# Reading a nanobody's interface with a cupin domain

An arginine on a strand of the target, a bacterial cupin domain-containing protein, stands out in a site rich in aspartates. Residues from both CDR1 and CDR2 of the starting nanobody gather around it, while CDR3 and the framework meet nonpolar side chains.

Target sequence: MVNTIVWATPASSRPMHLDLTSDLVSVVPGDGESVALVVTFPPDSVFADPLFDPAKAAQEQLEVTPGLAELFEQDNPGFHTTPTIDYGVVLSGEIVLDLDSTRTVLRQGDIVVQNGTRHAWRNVTEEPTRVFFVLLGTKRA

Starting nanobody: QVQLVESGGGLVQAGGSLRLSCAASGSNFRLSIMGWYRQAPGKQRELVAAIYSWGLTKYADSVKGRFTLSRDNAKNTVYLQMNSLKPEDTAVYYCNVIGPGGYWGQGTQVTVSS

Structure prediction before any mutation:
């Protein structure tokens, strides 16, 4: 998984012109904050490539997605929950949103809203999928 | 700790059948992507088949129509039914949980004699 931070906003009631993307400690925004990012989802087959090094990949995830990597479930690879409201639009490719009890296929131009929902992203295709997200931080439970 | 245990391998004549099983212990895999990979001597490990939590299956072109992957979540087990076996199917077959932090079984030998 590769991401590009596009913008971040502090917990403020008014617009700001200051670029905070270089100061982020976490890609998961706190209460009243937001983060905009593009995520590139590799095909799921990448995780079982013989050259794939899971220890190296786990370290890279901590470096690239700080705050998010820690929220992934240990026993259910790919499943996570964030204390955020997420708006997403598929920029290219196809991705499955797996919600456990149900799932849906999202294609280029499809928009999704998630309200702190436990989920996983599955790329069943052989090509990378890119999704633009805006995460709005909420109070932690 | 989660462990994957493969069984059902062995020696079979060309045209024959085998059924491989992979059982998980220590945790269930209801939400996981499960896969079978194989490695022949001198070759790289390659995907044979994968099954998603909702039942979607994917197969390597070389095994389509001959192999069938299924899962039984109540038993924490996936099954690979291998029919019309060929000598080129000879390999060590590995079960795998596909995903970040995924893991592998120890492998089971399948030998198809001509």
């Amino acid at each position: 998984m590769v991401n590009t931070i596009v913008w971040a906003t502090p917990a403020s009631s008014r617009p700001m012109h200051l670029d905070l993307t270089s100061d982020l400690v976490s890609v998961v925004p706190g209460d009243g904050e937001s983060v905009a990012l593009v995520v590139t989802f590799p095909p799921d087959s990448v995780f079982a490539d013989p050259l794939f090094d899971p220890a190296k990949a786990a370290q890279e995830q901590l470096e690239v997605t700080p705050g998010l990597a820690e929220l992934f479930e240990q026993d259910n690879p790919g499943f996570h929950t964030t204390p955020t409201i997420d708006y997403g639009v598929v920029l290219s490719g196809e991705i499955v949103l797996d919600l456990d009890s149900t799932r849906t296929v999202l294609r280029q131009g499809d928009i999704v809203v998630q309200n702190g929902t436990r989920h996983a992203w599955r790329n069943v295709t052989e090509e990378p999928t890119r999704v633009f997200f805006v995460l709005l931080g909420t109070k932690r439970a | 700790q989660v462990q994957l245990v493969e069984s059902g391998g062995g020696l079979v004549q060309a045209g024959g059948s085998l059924r491989l099983s992979c059982a998980a212990s220590g945790s269930n895999f209801r939400l996981s992507i499960m896969g079978w990979y194989r490695q022949a001597p001198g070759k790289q490990r390659e995907l044979v088949a994968a099954i998603y939590s909702w039942g979607l299956t994917k197969y390597a072109d070389s095994v389509k129509g001959r192999f069938t992957l299924s899962r039984d979540n109540a038993k924490n087990t996936v099954y690979l039914q291998m029919n019309s076996l060929k000598p080129e199917d000879t390999a060590v077959y590995y079960c795998n949980v596909i995903g970040p932090g995924g893991y592998w079984g120890q492998g089971t030998q399948v030998t198809v004699s001509s």

Numbering runs sequentially along each chain, not by an antibody scheme, and the target's arginine is R122. All structures and binding changes here are computed predictions, not laboratory measurements. Each candidate makes one mutation in the parent, the best design so far, and is compared with it. A mutation carries forward only when its candidate becomes the parent.

## 1. P100->I

In CDR3, P100 rests against the target's F47. Does P100->I strengthen or weaken the complex?

It strengthens the predicted complex, and this candidate becomes the parent. I100 lies against target P77 instead, while binder I33 loses contact with target D44. A branched side chain, free of proline's ring, may reach that loop more easily.

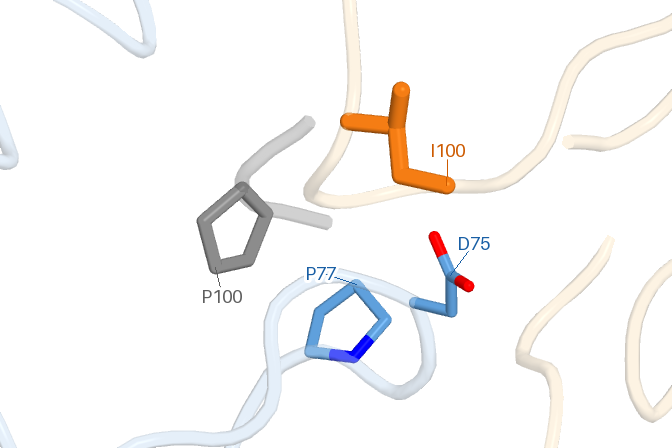
P100->I near target D75 and P77, with the old binder laid onto the new pose: old side chain gray, new one orange, target residues blue. Here and below, any dashes link polar atoms that lie close in one sampled model; some don't hold up in repeat predictions, and the text doesn't count them.

## 2. G101->F

G101 in CDR3 only grazes the target's P54. What does G101->F do to affinity?

Nothing meaningful: predicted affinity holds steady. The new ring meets target F52 and P54, but this extra nonpolar contact apparently offers little net benefit.

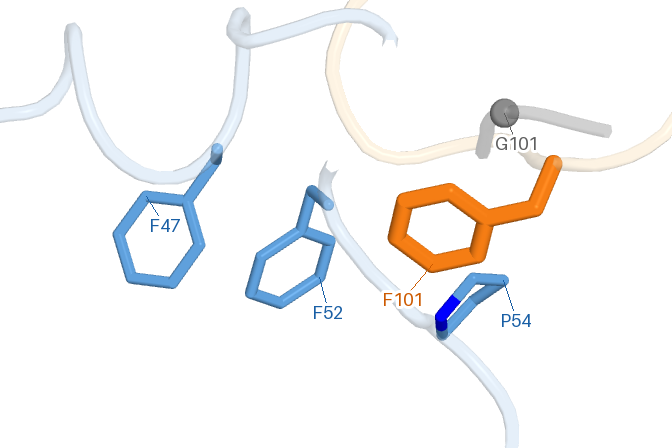
G101->F beside target F47, F52 and P54.

## 3. I33->F

I33 in CDR1 leans on the target's R122. Would I33->F tighten or loosen the grip?

Neither, by prediction. F33 sits against target D44 instead, so one contact may simply make up for the other.

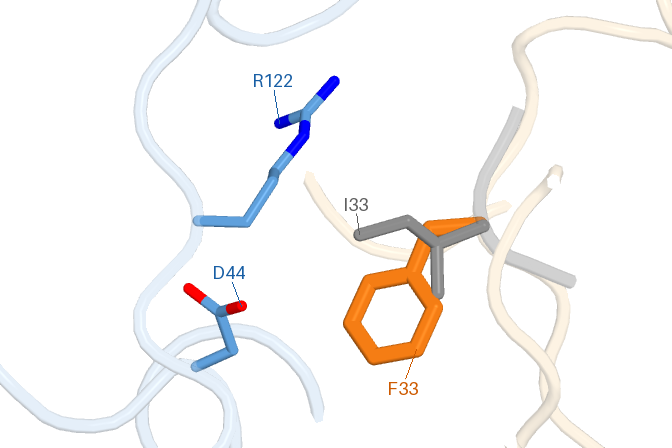
I33->F with target D44 and R122.

## 4. I100->D

The parent's I100, in CDR3, contacts target P77. True or false: I100->D changes binding very little.

False; predicted binding deteriorates sharply, and no reliable pose emerges. A likely reason is that aspartate's charge is costly to pull out of water and place against a nonpolar proline.

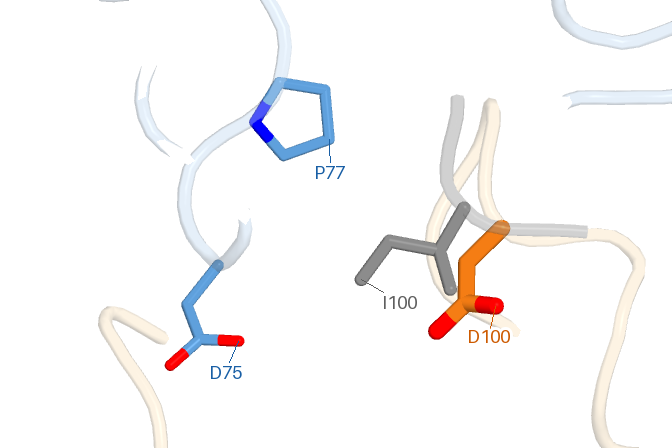
I100->D laid onto the parent's pose, near target D75 and P77.

## 5. I100->T

Threonine offers a smaller, more polar alternative where CDR3's I100 meets target P77. Would I100->T be worth keeping?

Not especially; computed binding barely changes. T100 still touches P77, and binder N28 gains contact with target D75 and N76. The uncharged, branched shape shared by threonine and isoleucine seems sufficient here.

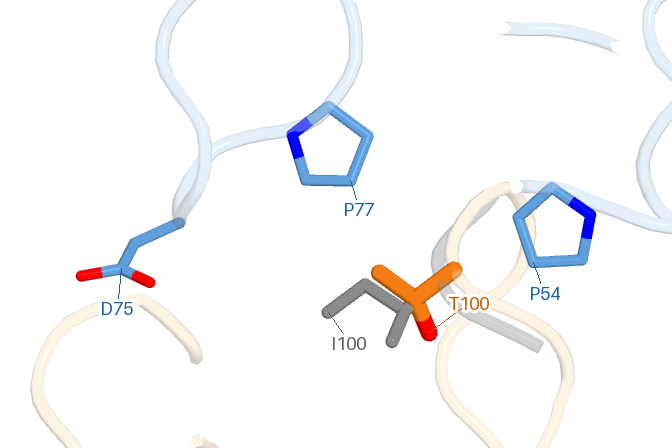
I100->T with target P54, D75 and P77.

## 6. S53->W

S53 in CDR2 hydrogen-bonds to D98 on a target strand. Does S53->W strengthen or weaken the complex?

It greatly weakens the modelled complex, leaving the binder's placement uncertain. Tryptophan probably cannot fit where serine sits or reproduce its hydrogen bond.

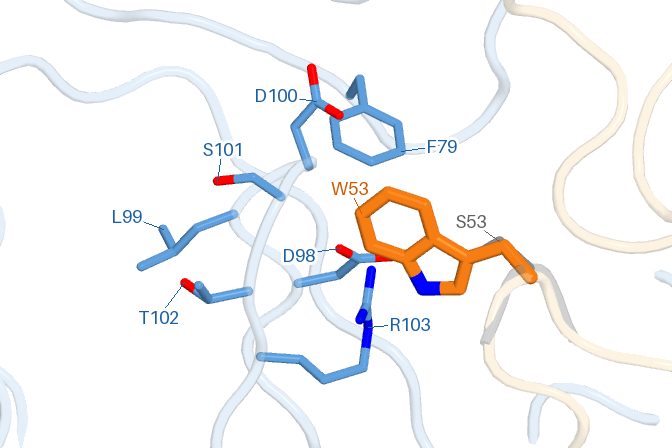
S53->W laid onto the parent's pose, near target F79, D98, D100 and R103.

## 7. S53->N

Asparagine puts an amide in place of the CDR2 hydroxyl that bonds to target D98. What does S53->N do to affinity?

It raises predicted affinity, and this candidate becomes the parent, carrying I100 with it. N53 also hydrogen-bonds to D98, so the contacts alone do not explain the gain. The amide may reach it at a better angle.

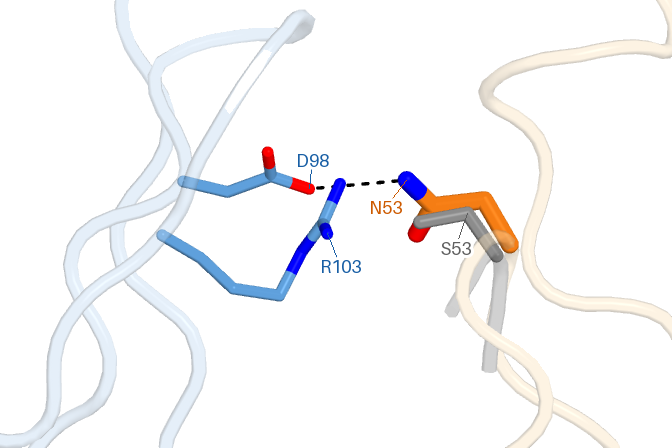
S53->N beside target D98 and R103.

## 8. G101->A

CDR3's G101 is still only just in reach of target P54. Would G101->A tighten or loosen the grip?

Neither is expected. Alanine's added methyl leaves the P54 contact marginal, and binder W54 picks up a contact with target D98. Since phenylalanine is also neutral, position 101 seems to contribute little.

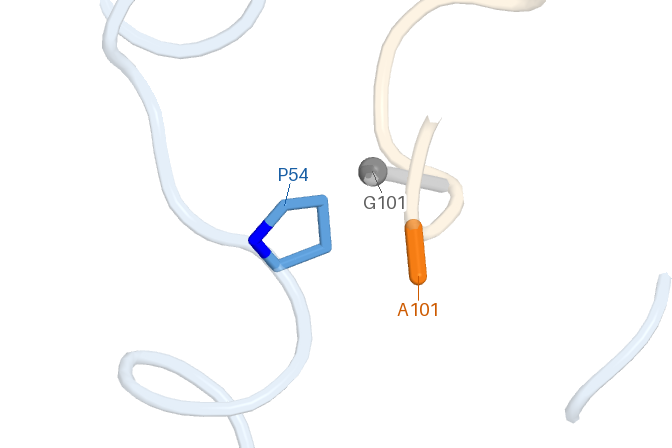
G101->A near target P54.

## 9. L31->G

L31 in CDR1 nestles among the target's N76, F79 and D100. True or false: L31->G changes binding very little.

False; predicted binding deteriorates. G31 makes a backbone hydrogen bond to target R122, but the side-chain packing is gone, and binder R30 loses its salt bridge to target D100 and its proximity to R118. Leucine may both fill this space and position its neighbor.

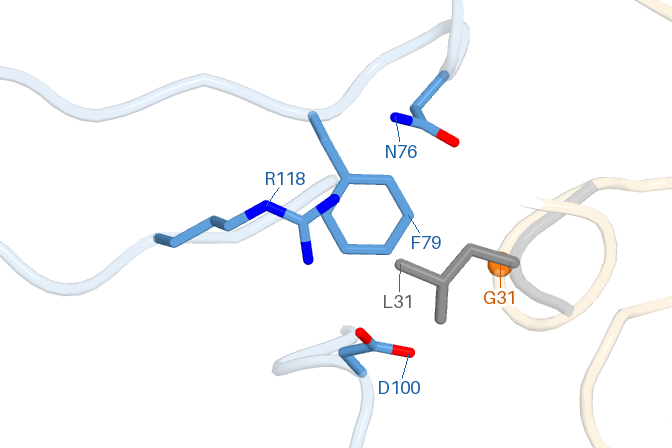
L31->G among target N76, F79, D100 and R118.

## 10. Y52->G

Y52 in CDR2 hydrogen-bonds to target D44 and lies against D44, R122 and V124. Would Y52->G be worth keeping?

No, predicted binding declines steeply, with no dependable pose. Glycine removes both ring and hydroxyl, probably taking away an anchor that spans several segments of the target.

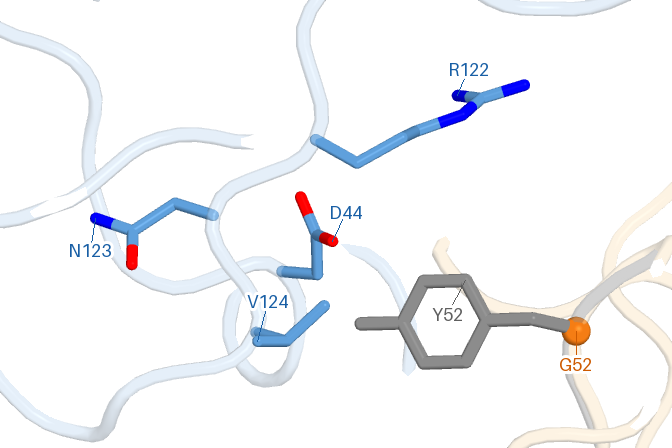
Y52->G laid onto the parent's pose, with target D44, R122, N123 and V124.

## 11. L31->I

Isoleucine shifts the branch point of the CDR1 leucine that touches target N76, F79 and D100. Does L31->I strengthen or weaken the complex?

It does neither in the prediction. I31 keeps the same partners, suggesting that nonpolar bulk matters more than exact shape. Elsewhere, binder W104 meets target P50, and binder R30 is no longer close to target R118.

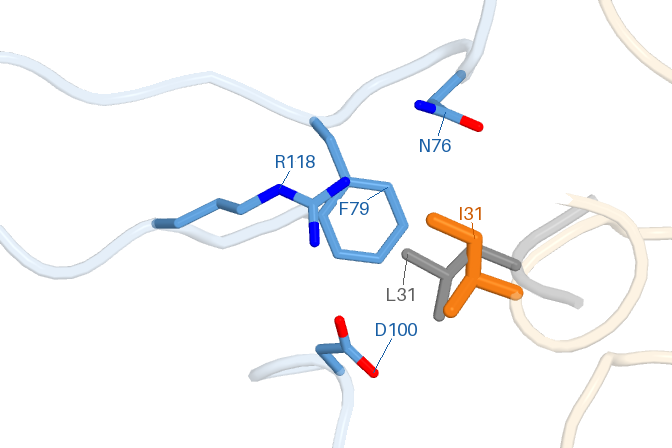
L31->I among target N76, F79, D100 and R118.

## 12. G99->M

G99 in CDR3 brushes the target's F47 and P77. What does G99->M do to affinity?

Computed affinity stays about level. Methionine settles against both residues, while binder I100 reaches target D75 and binder W104 reaches target P50. The cost of ordering a flexible side chain may offset these additions.

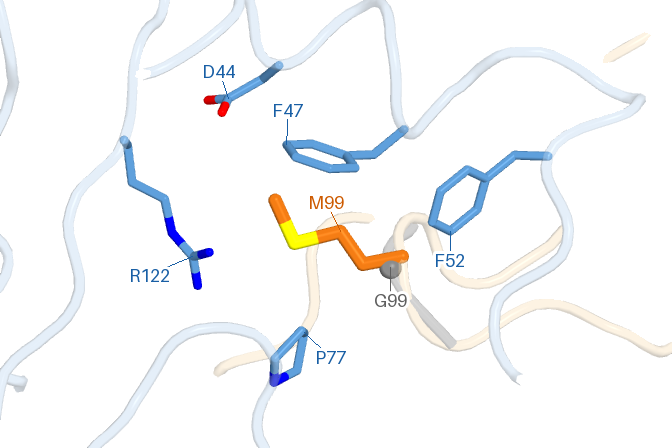
G99->M with target F47, F52 and P77.

## 13. S27->R

S27 in CDR1 has only a glancing contact with target D75. Would S27->R tighten or loosen the grip?

Neither; the modelled grip is much the same. R27 lies against D75 and forms a salt bridge, and binder W54 gains contact with target D98. Competition from water may leave the charge pair worth little.

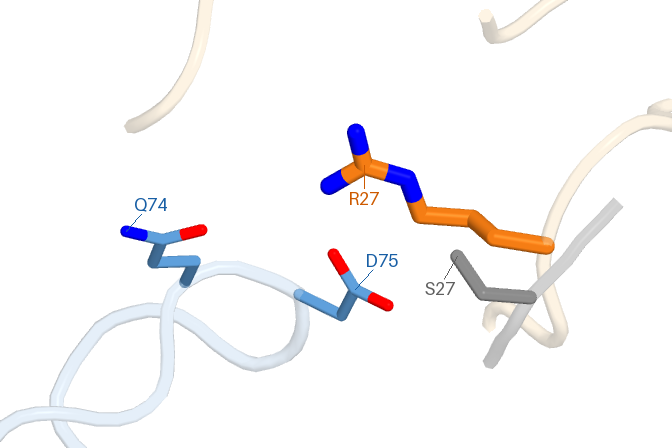
S27->R beside target Q74 and D75.

## 14. N28->L

In the parent, CDR1's N28 rests on target N76 and hydrogen-bonds to it. True or false: N28->L changes binding very little.

False; predicted binding becomes far worse. Leucine scarcely reaches N76. It resembles asparagine in size but has no amide, which points to the polar pairing as the important loss.

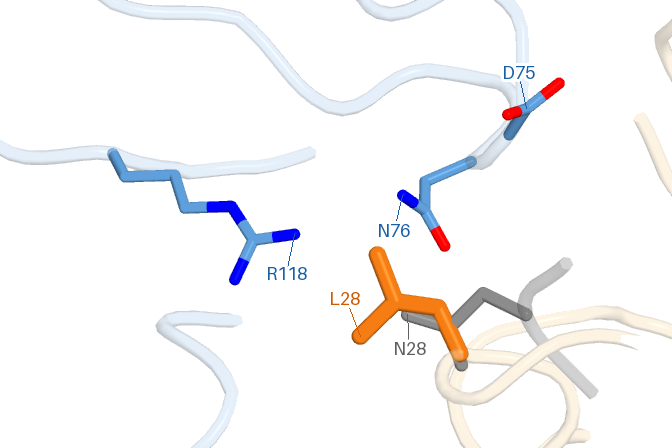
N28->L near target D75, N76 and R118.

## 15. N53->K

CDR2's N53 hydrogen-bonds to the target's negatively charged D98. Would N53->K be worth keeping?

No, computed binding declines. Yet K53 packs against D98, forms a salt bridge with it and hydrogen-bonds to the backbone of target D100, while binder V97 gains contact with target P77. These contacts do not explain the decline; confining a long, charged side chain may cost more than they return.

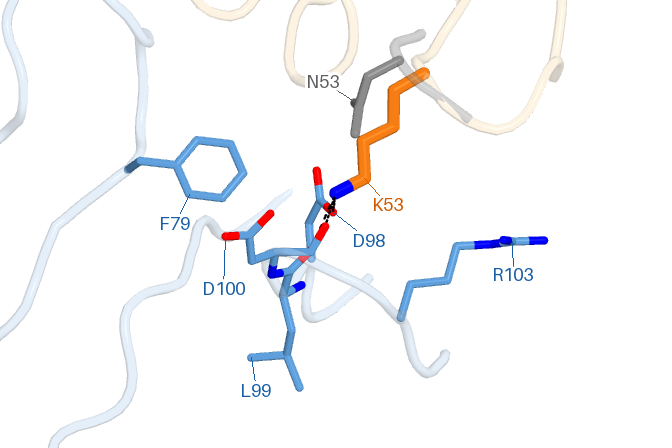
N53->K with target F79, D98, D100 and R103.

## 16. I33->R

CDR1's I33 still lies against target R122, with D44 nearby. Does I33->R strengthen or weaken the complex?

It severely weakens the predicted complex, and no trustworthy pose results. Since uncharged phenylalanine is tolerated, the likely problem is a positive charge placed beside R122.

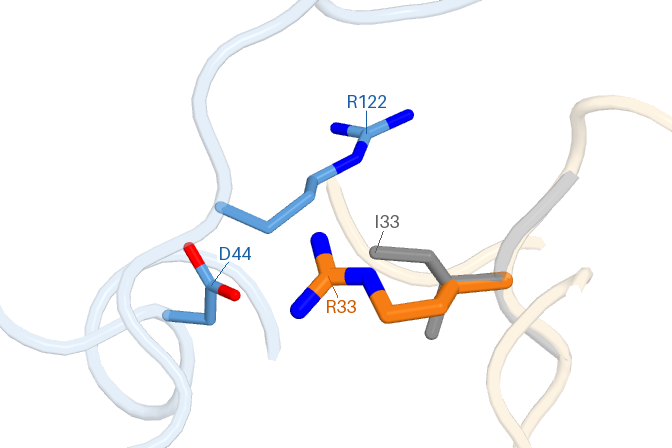
I33->R laid onto the parent's pose, beside target D44 and R122.

## 17. S32->K

S32 in CDR1 makes only faint contact with target D75. What does S32->K do to affinity?

Nothing appreciable is predicted. K32 hydrogen-bonds to target N76 and the backbone of D75, perhaps merely replacing bonds those groups make with water.

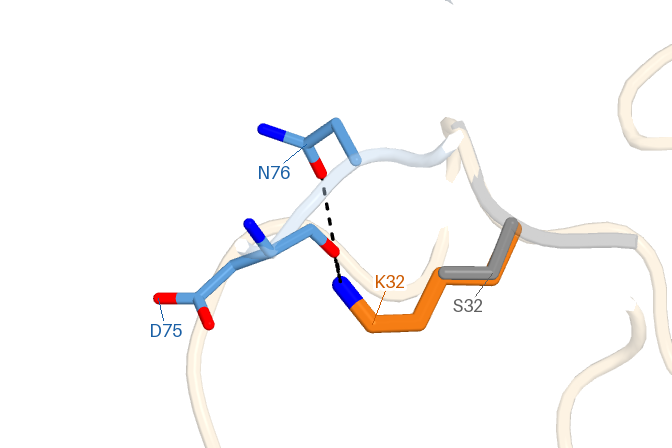
S32->K near target D75 and N76.

## 18. R30->Y

R30 in CDR1 forms a salt bridge with target D100 but also sits near the target's positive R118. Would R30->Y tighten or loosen the grip?

It is predicted to loosen it. Tyrosine hardly touches D100, and losing the salt bridge apparently outweighs any relief from repulsion.

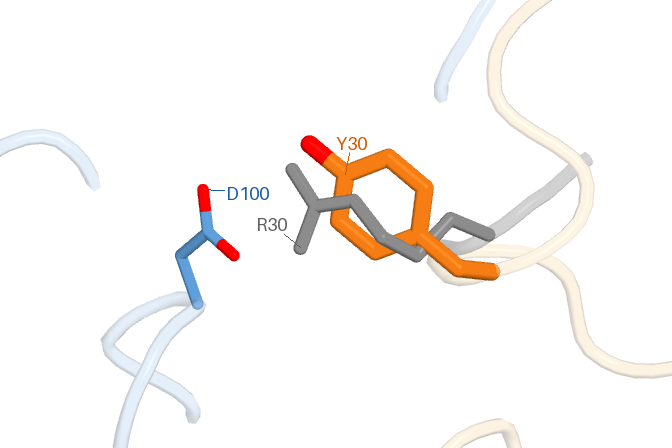
R30->Y beside target D100.

## What this target wants from a binder

The best design overall is P100->I/S53->N. It is predicted to bind far better than the starting nanobody, and its interface is modelled with confidence.

Final sequence: QVQLVESGGGLVQAGGSLRLSCAASGSNFRLSIMGWYRQAPGKQRELVAAIYNWGLTKYADSVKGRFTLSRDNAKNTVYLQMNSLKPEDTAVYYCNVIGIGGYWGQGTQVTVSS

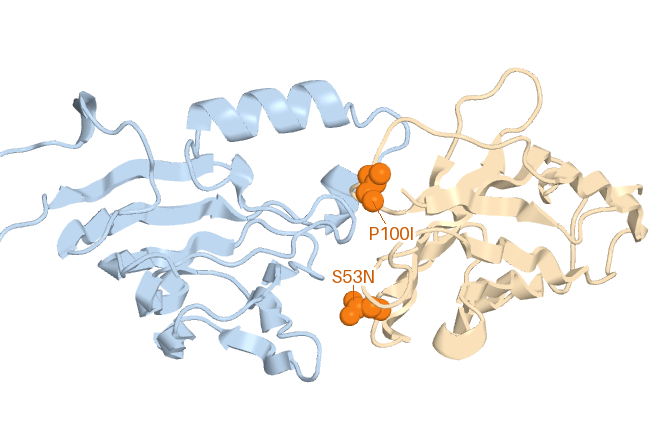
The final complex, with the target pale blue, the binder pale orange and side chains that differ from the start as orange spheres.

In CDR1, the predictions favor an amide at 28 to pair with target N76, a positive charge at 30 for target D100, and leucine or isoleucine at 31 against target F79 and its neighbors. Position 33 suits a nonpolar side chain, either isoleucine or phenylalanine.

In CDR2, they favor tyrosine at 52, spanning target D44, R122 and V124, and a compact hydrogen-bond donor at 53 facing target D98, with asparagine the best of those tried. In CDR3, position 100 does best with an uncharged, branched side chain on target P77. Binder Y37, R45, W54, L56, K58 and I98 also line the interface, but their importance is untested.

The predictions argue against glycine at binder positions 31 and 52, leucine at 28, tyrosine at 30, arginine at 33, tryptophan or lysine at 53, and aspartate at 100. Extra contacts from 27, 32, 99 and 101 leave expected binding about the same, so a good fit at the established contacts appears to matter more than adding new ones.